Tuning a minibinder against a DUF192 protein

The target is a DUF192 domain-containing protein from Actinomycetes, possibly a single domain of it. Its binding site is mostly loops, with some strand and helix, and mixes arginines with nonpolar side chains.

Target sequence: MARRWRDGAATLRTPQAEVPLRVAASYRARTRGLLGETGIEGALLLTPASSVHTVRMRFAIDVAYLDLKLRVVAVRTMRPGRIGRPRLLARHVLEAEAGALARWGVRRGVTLEVG

Starting minibinder, 94 residues: KKKRLIAVEITFEAKNGTKPTMTIVIEDPGNFKPGDEVKAWFDKNDNLHLKFPGVKKPIVIPGIDPPDPNDPKEPDDGVVLTPSARVIPLPPDD

Modelled complex:
Amino acid sequence: MARRWRDGAATLRTPQAEVPLRVAASYRARTRGLLGETGIEGALLLTPASSVHTVRMRFAIDVAYLDLKLRVVAVRTMRPGRIGRPRLLARHVLEAEAGALARWGVRRGVTLEVG
Amino acid sequence: KKKRLIAVEITFEAKNGTKPTMTIVIEDPGNFKPGDEVKAWFDKNDNLHLKFPGVKKPIVIPGIDPPDPNDPKEPDDGVVLTPSARVIPLPPDD
Repeated sequence: MARRWRDGAATLRTPQAEVPLRVAASYRARTRGLLGETGIEGALLLTPASSVHTVRMRFAIDVAYLDLKLRVVAVRTMRPGRIGRPRLLARHVLEAEAGALARWGVRRGVTLEVG
Repeated sequence: KKKRLIAVEITFEAKNGTKPTMTIVIEDPGNFKPGDEVKAWFDKNDNLHLKFPGVKKPIVIPGIDPPDPNDPKEPDDGVVLTPSARVIPLPPDD
């Protein structure tokens, strides 16, 4: 069942947390990402997206690649100045403060909810 | 010394015909303008190389660190993707 994504605020529900989520769905929002920011509250969802980078970012982040059904395909922590190879199964990328995804129980195989 | 910035759009062509893109902002290694093509490739360590025309060395952007050794699951399932790159205008607010 396909969902239409729009820029704006939402709630991310994980096995261990319910956190504020920003959705970046437009080309401008996805390109801007977290540039110029010094940290992140809750999480940022890039959609559609199959890759992620931290070039010129000021802080490390946790990232999760998500398939179409919001199932976690992979989780990585990325230092600034890095680039992630795209994953063909990924349709969304979730970004959070470094360490946050582990605290929220976000790991490979988990399905997340966005409300 | 001044640090002029340029935007580079990287397109990753997959075998299934999808072409995900991303845009990065880097220091201009010469005097490049929107429309200029940049040669791009991943090396064996997943670092992205960007070779600008007339610039002797590629700019190298490191790949993602390996997974935490204390919780190694499956390896990255990255498939062979063919990157290409070009200079584009810096992303404005529009």

All structures and outcomes here are computed predictions, judged at the interface, rather than measurements. Each design is built on and compared with the baseline, the best design so far. Residues belong to the binder unless marked as the target's.

1. Problem: Phe12 rests on target Pro86, and Asp65 forms salt bridges with target Arg79 and Arg82. Would F12K with D65T tighten or loosen the binder's predicted hold on the target? Solution: The modelled hold is far weaker. Lys12 still meets the proline, while Thr65 offers only a hydrogen bond to target Arg82. Lost charge pairing, a positive charge at a nonpolar contact, or both may be responsible.

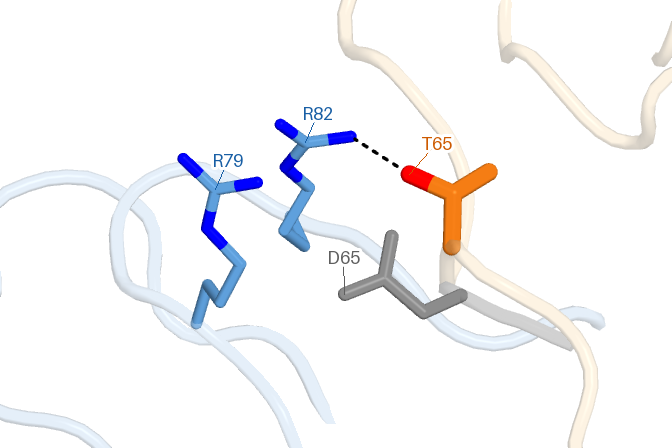
D65T near target Arg79 and Arg82, with the old side chain gray, the new one orange and target residues blue. Dashes in these pictures mark polar contacts in a single prediction; the text goes by what most predictions agree on, which may be fewer bonds.

2. Problem: Phe12 contacts target Pro86, while Ile88 grazes target Tyr27. Is binding preserved with F12M and I88F? Solution: Yes, predicted binding is essentially preserved. Met12 keeps the proline contact and Phe88 settles against the tyrosine, which loses its hydrogen bond with Thr23. Gains and losses may cancel.

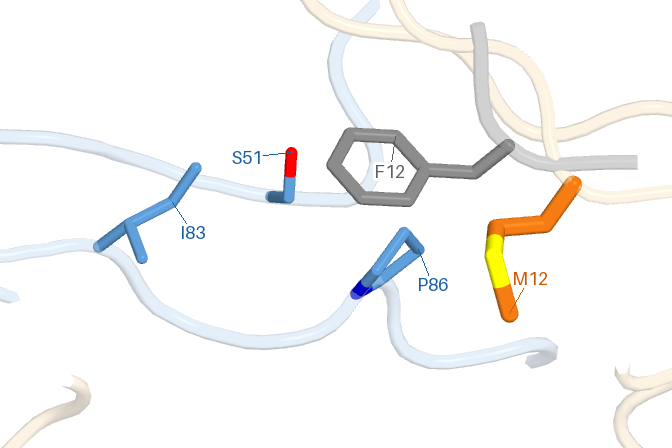
F12M near target Ser51, Ile83 and Pro86.

3. Problem: Leu5, in the first strand, leans on target Arg56. How does L5S alter the interaction? Solution: Its modelled strength is about the same. Ser5 hydrogen-bonds to that arginine, whose polar tip and hydrocarbon stem can probably suit either kind of neighbor.

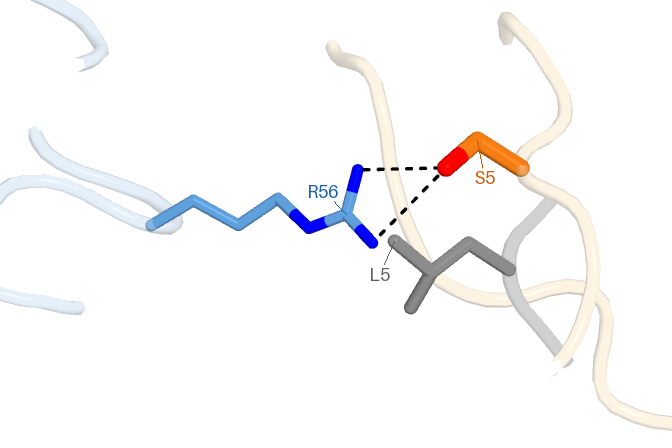
L5S beside target Arg56.

4. Problem: Phe12 sits on target Pro86, and Ile26 brushes target Val55 and Arg56. What do F12V and I26F do to complex formation? Solution: It is predicted to be largely unaffected. Val12 still reaches the proline, suggesting a ring is unnecessary there, and Phe26 only skims the arginine.

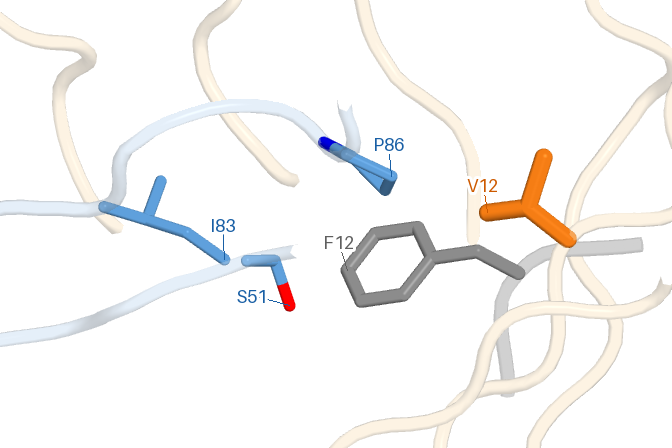
F12V near target Ser51, Ile83 and Pro86.

5. Problem: Asp46, in the fourth strand, pairs with target Arg85; loop residue Pro75 has no steady partner. Do D46Q and P75D impair binding? Solution: No, predicted binding is left intact. Gln46 gives up the salt bridge, and Asp75 hardly reaches target Arg76 and Arg87. That bridge seems dispensable.

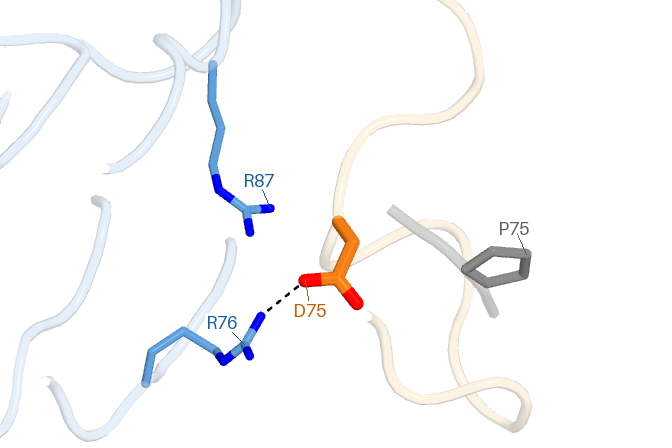
P75D near target Arg76 and Arg87, with the old binder laid onto the new pose.

6. Problem: Loop residue Asp76 makes no lasting target contact. What's the verdict on D76E? Solution: Indifferent, with no real change predicted. Glu76 keeps the charge and likewise finds no partner.

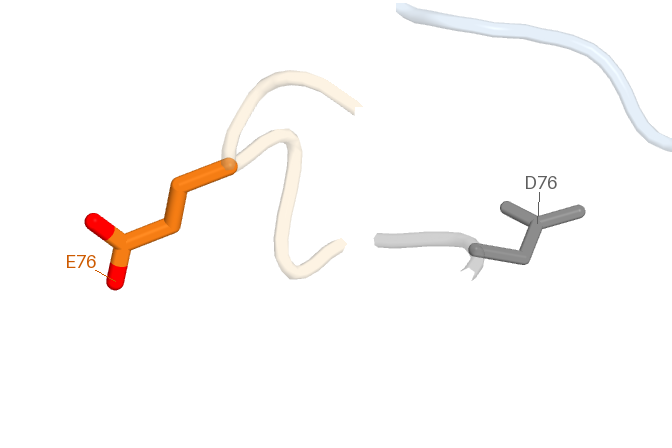
D76E, with the old binder laid onto the new pose.

7. Problem: Ile24, in the second strand, touches target His53 and Val55, and Pro91 touches target Thr31. Would I24S with P91H help or hurt? Solution: Predicted binding is worse. Ser24 retains only the histidine contact, while His91 lies against target Arg28 and hydrogen-bonds to it. Less nonpolar surface or a looser loop could explain the decline.

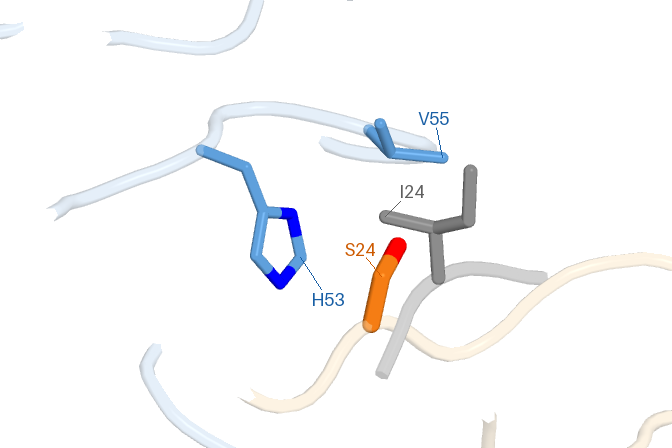
I24S near target His53 and Val55.

8. Problem: Loop residue Ile64 lies against target Arg76, Met78 and Gly84. Is binding preserved with I64E? Solution: Preserved and improved, by prediction, so this becomes the baseline. Glu64 keeps those contacts and adds salt bridges to target Arg76 and Arg87, a hydrogen bond to target Tyr65 and a backbone bond with target Ile83. Its stem apparently preserves the packing while its carboxylate complements the arginines.

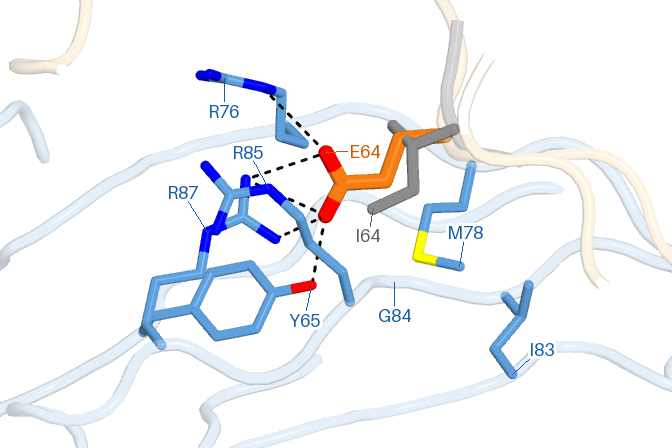
I64E among target Tyr65, Arg76, Met78 and Arg87.

9. Problem: Met22, in the second strand, nestles among target Ser51, Val52, His53 and Ile83. How does M22Y alter the interaction? Solution: The modelled interaction is diminished. Tyr22 contacts target Ser51 and Pro86, and Glu64 loses its backbone bond with target Ile83. The rigid ring may be too bulky for methionine's place.

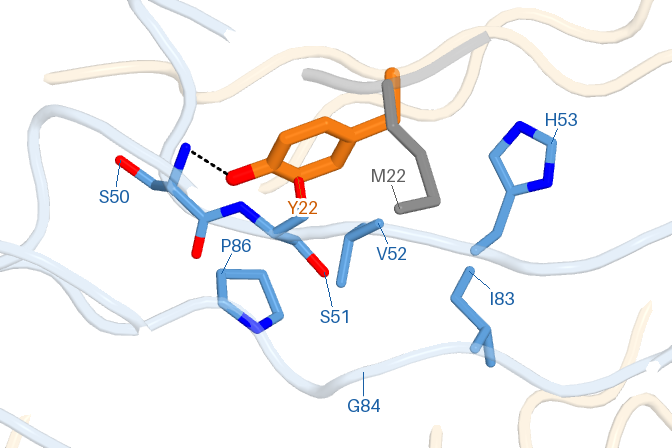
M22Y among target Ser51, Val52, His53, Ile83 and Pro86.

10. Problem: Glu64 bonds with target Tyr65, Arg76 and Arg87, and Pro75 now touches target Arg108. How do E64Y and P75D affect complex formation? Solution: It is predicted to be disfavored. Tyr64 keeps the packing and hydrogen-bonds to target Arg87, but both salt bridges vanish; Asp75 has no steady contact. The lost bridges are a plausible cause, though the substitutions are not separated.

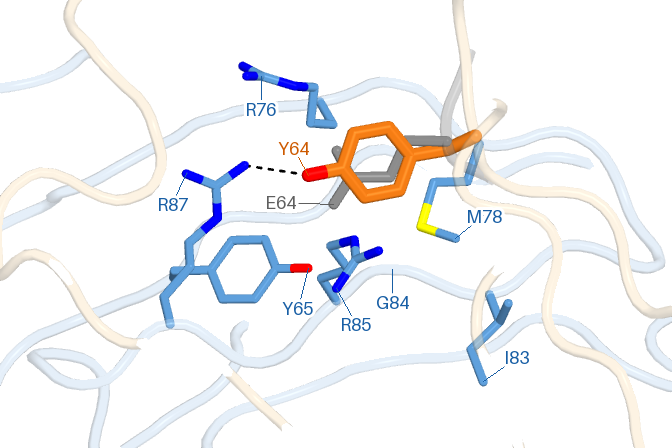
E64Y among target Tyr65, Arg76, Met78 and Arg87.

11. Problem: Thr23 hydrogen-bonds to target Tyr27, touches target Thr31 and has a backbone bond to target His53. Does T23H impair binding? Solution: No, computed binding holds steady. His23 keeps both bonds and shifts its packing to the tyrosine, apparently an even trade.

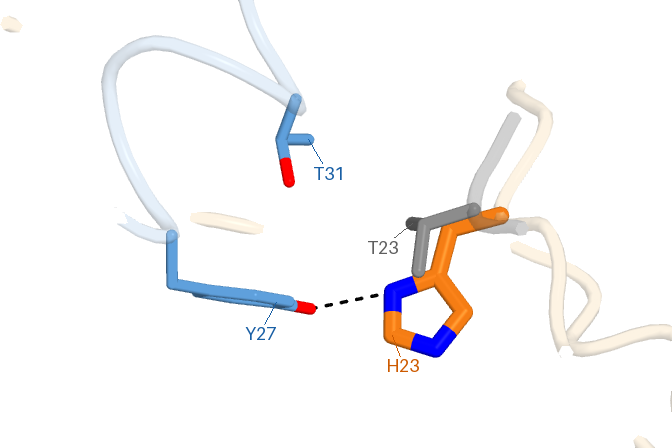
T23H near target Tyr27 and Thr31.

12. Problem: Val25, in the second strand, now only brushes target Val55 and Arg56, while Ile88 grazes target Tyr27. What's the verdict on V25L with I88V? Solution: Favorable, with stronger predicted binding, and both enter the baseline. Leu25 reaches target Thr31 and Leu35, whereas Val88 stays marginal. Leucine's longer nonpolar reach is a plausible explanation, but neither substitution is tested alone.

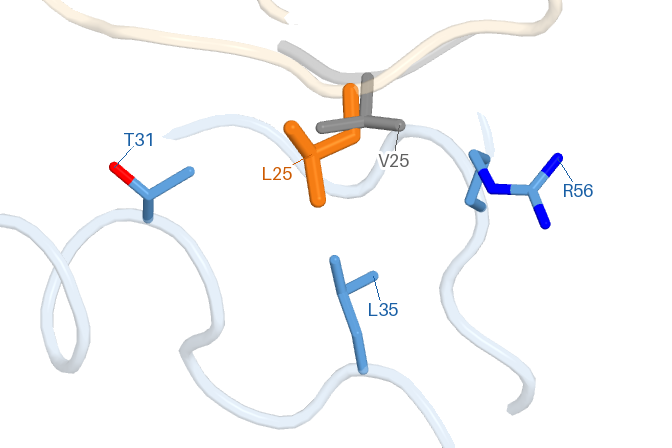
V25L near target Thr31, Leu35 and Arg56.

13. Problem: Ala7, in the first strand, scarcely meets target Tyr27. Would A7G raise or lower the binder's affinity? Solution: Neither, by prediction. Gly7 has no steady contact, and the missing methyl group probably contributed little.

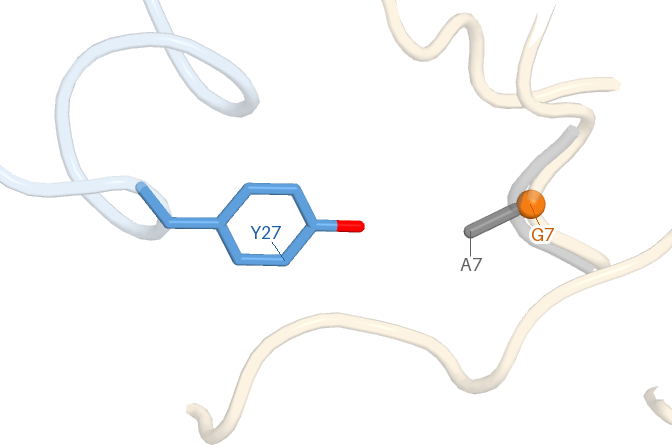
A7G near target Tyr27.

14. Problem: Loop residue Leu81 rests on target Pro86. Is binding preserved with L81W? Solution: Modelled binding is preserved and improved, and Trp81 joins the baseline. It covers target Pro86 and Leu88 and hydrogen-bonds to the proline's backbone. The indole likely suits this loop by combining a broad nonpolar face with a hydrogen-bond donor.

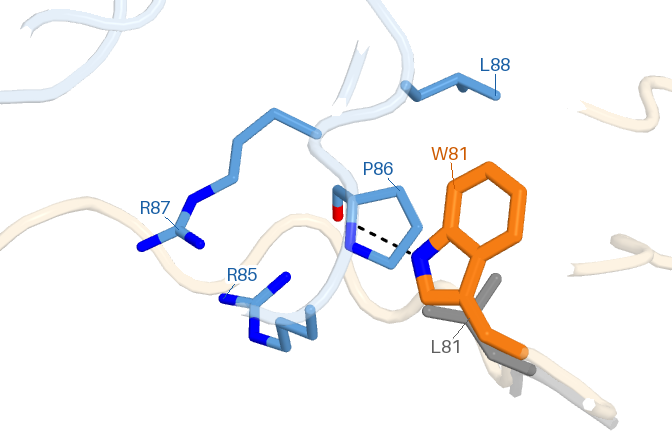
L81W beside target Arg85, Pro86, Arg87 and Leu88.

15. Problem: Nearby Val79 leans on target Leu88. How does V79G alter the interaction? Solution: Its predicted strength is essentially unaltered. Gly79 nearly loses the leucine, but Asp77 now touches it and bonds to its backbone, perhaps compensating.

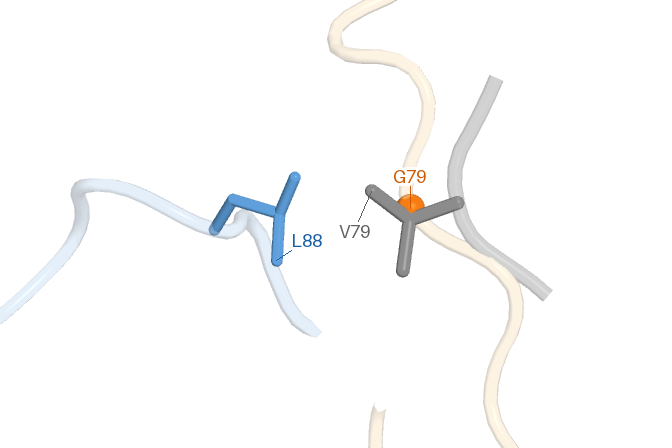
V79G near target Leu88.

16. Problem: Ile61, in the fifth strand, fits against target Val55, Arg82 and Ile83. What does I61D do to complex formation? Solution: It is predicted to be disfavored. Asp61 merely skims target Gly81 and Arg82, and neighboring Pro62 and Gly63 lose their backbone bonds to the target. Despite the nearby arginine, this spot seems to need nonpolar packing to hold the following loop in place.

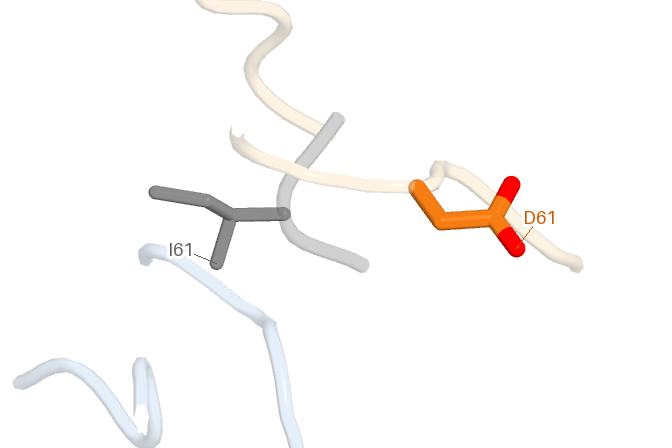
I61D, with the old binder laid onto the new pose.

17. Problem: Leu25 contacts target Thr31 and Leu35, and Pro91 contacts target Tyr27, Arg28 and Thr31. Do L25Y and P91W impair binding? Solution: No, binding is expected to stay about level. Tyr25 keeps both partners, suggesting room for a ring, while Trp91 keeps only the arginine.

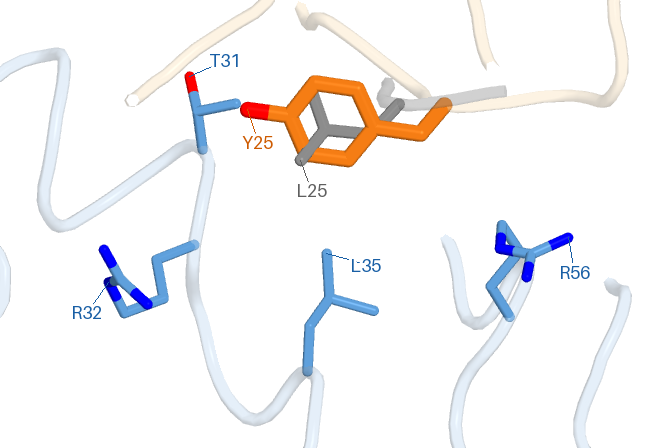
L25Y near target Thr31, Arg32, Leu35 and Arg56.

18. Problem: Met22 still sits among target Ser51, Val52, His53 and Ile83. What's the verdict on M22V? Solution: Indifferent, by prediction. Val22 touches only the histidine, but Phe12 picks up target Ile83, while Ile24 regains target Val55. Neighbors can apparently make up for a smaller side chain more easily than they accommodate tyrosine.

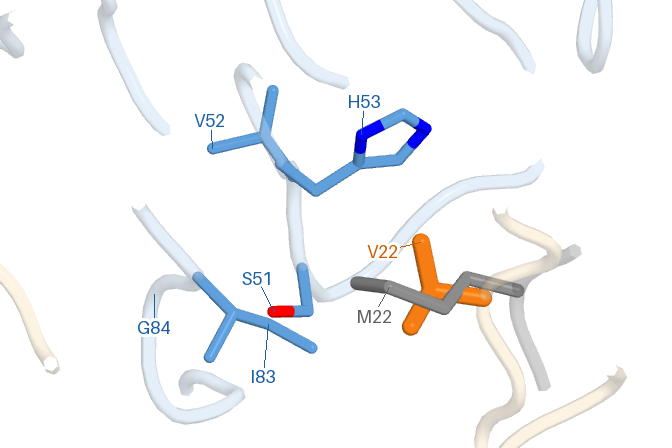
M22V among target Ser51, Val52, His53 and Ile83.

19. Problem: Leu5 lies along target Arg56. Would L5M strengthen or weaken binding? Solution: Neither, in the computed result. Met5 makes the same contact; taken with serine's result, this suggests a permissive position.

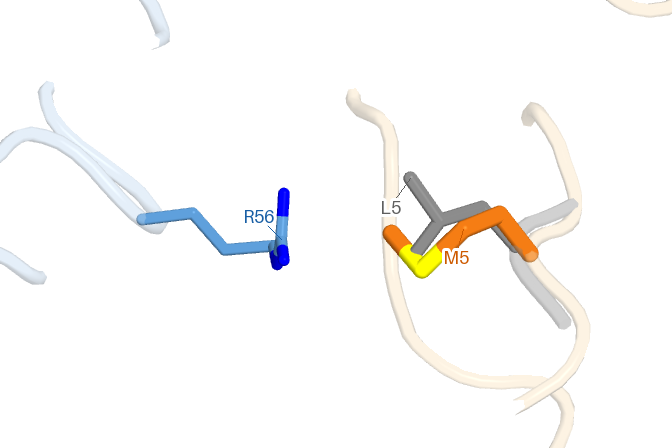
L5M beside target Arg56.

The best design is design 14, which carries V25L, I64E, L81W and I88V. It is predicted to bind far better than the start, and its interface is modelled with confidence.

Final sequence: KKKRLIAVEITFEAKNGTKPTMTILIEDPGNFKPGDEVKAWFDKNDNLHLKFPGVKKPIVIPGEDPPDPNDPKEPDDGVVWTPSARVVPLPPDD

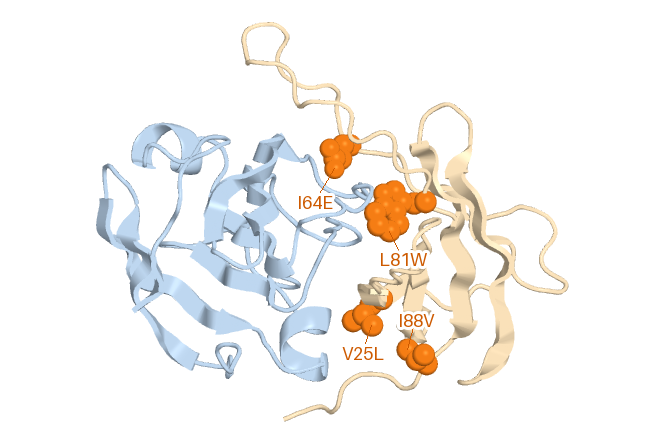
The final complex, with the target pale blue, the binder pale orange and side chains that differ from the start as orange spheres.

Against this target, the predictions favor a binder anchored by residues 61 to 65. Nonpolar Ile61 meets target Val55 and Ile83, the following backbone hydrogen-bonds to the target, and Glu64 pairs with target Arg76 and Arg87. Asp65 pairs with target Arg79 and Arg82, although its contribution is never isolated.

Around that anchor, they favor tryptophan at 81 over target Pro86 and Leu88, a modest nonpolar side chain at 22, and probably one at 25 long enough to reach target Thr31 and Leu35. Positions 5, 7, 23, 76 and 79 tolerate the substitutions tried.

They disfavor aspartate at 61 and tyrosine at 22. Paired substitutions also caution, less firmly, against removing the acids at 64 and 65, or placing lysine at 12 or serine at 24. On this arginine-rich surface, negative charge appears to help where it forms salt bridges while keeping the packing intact.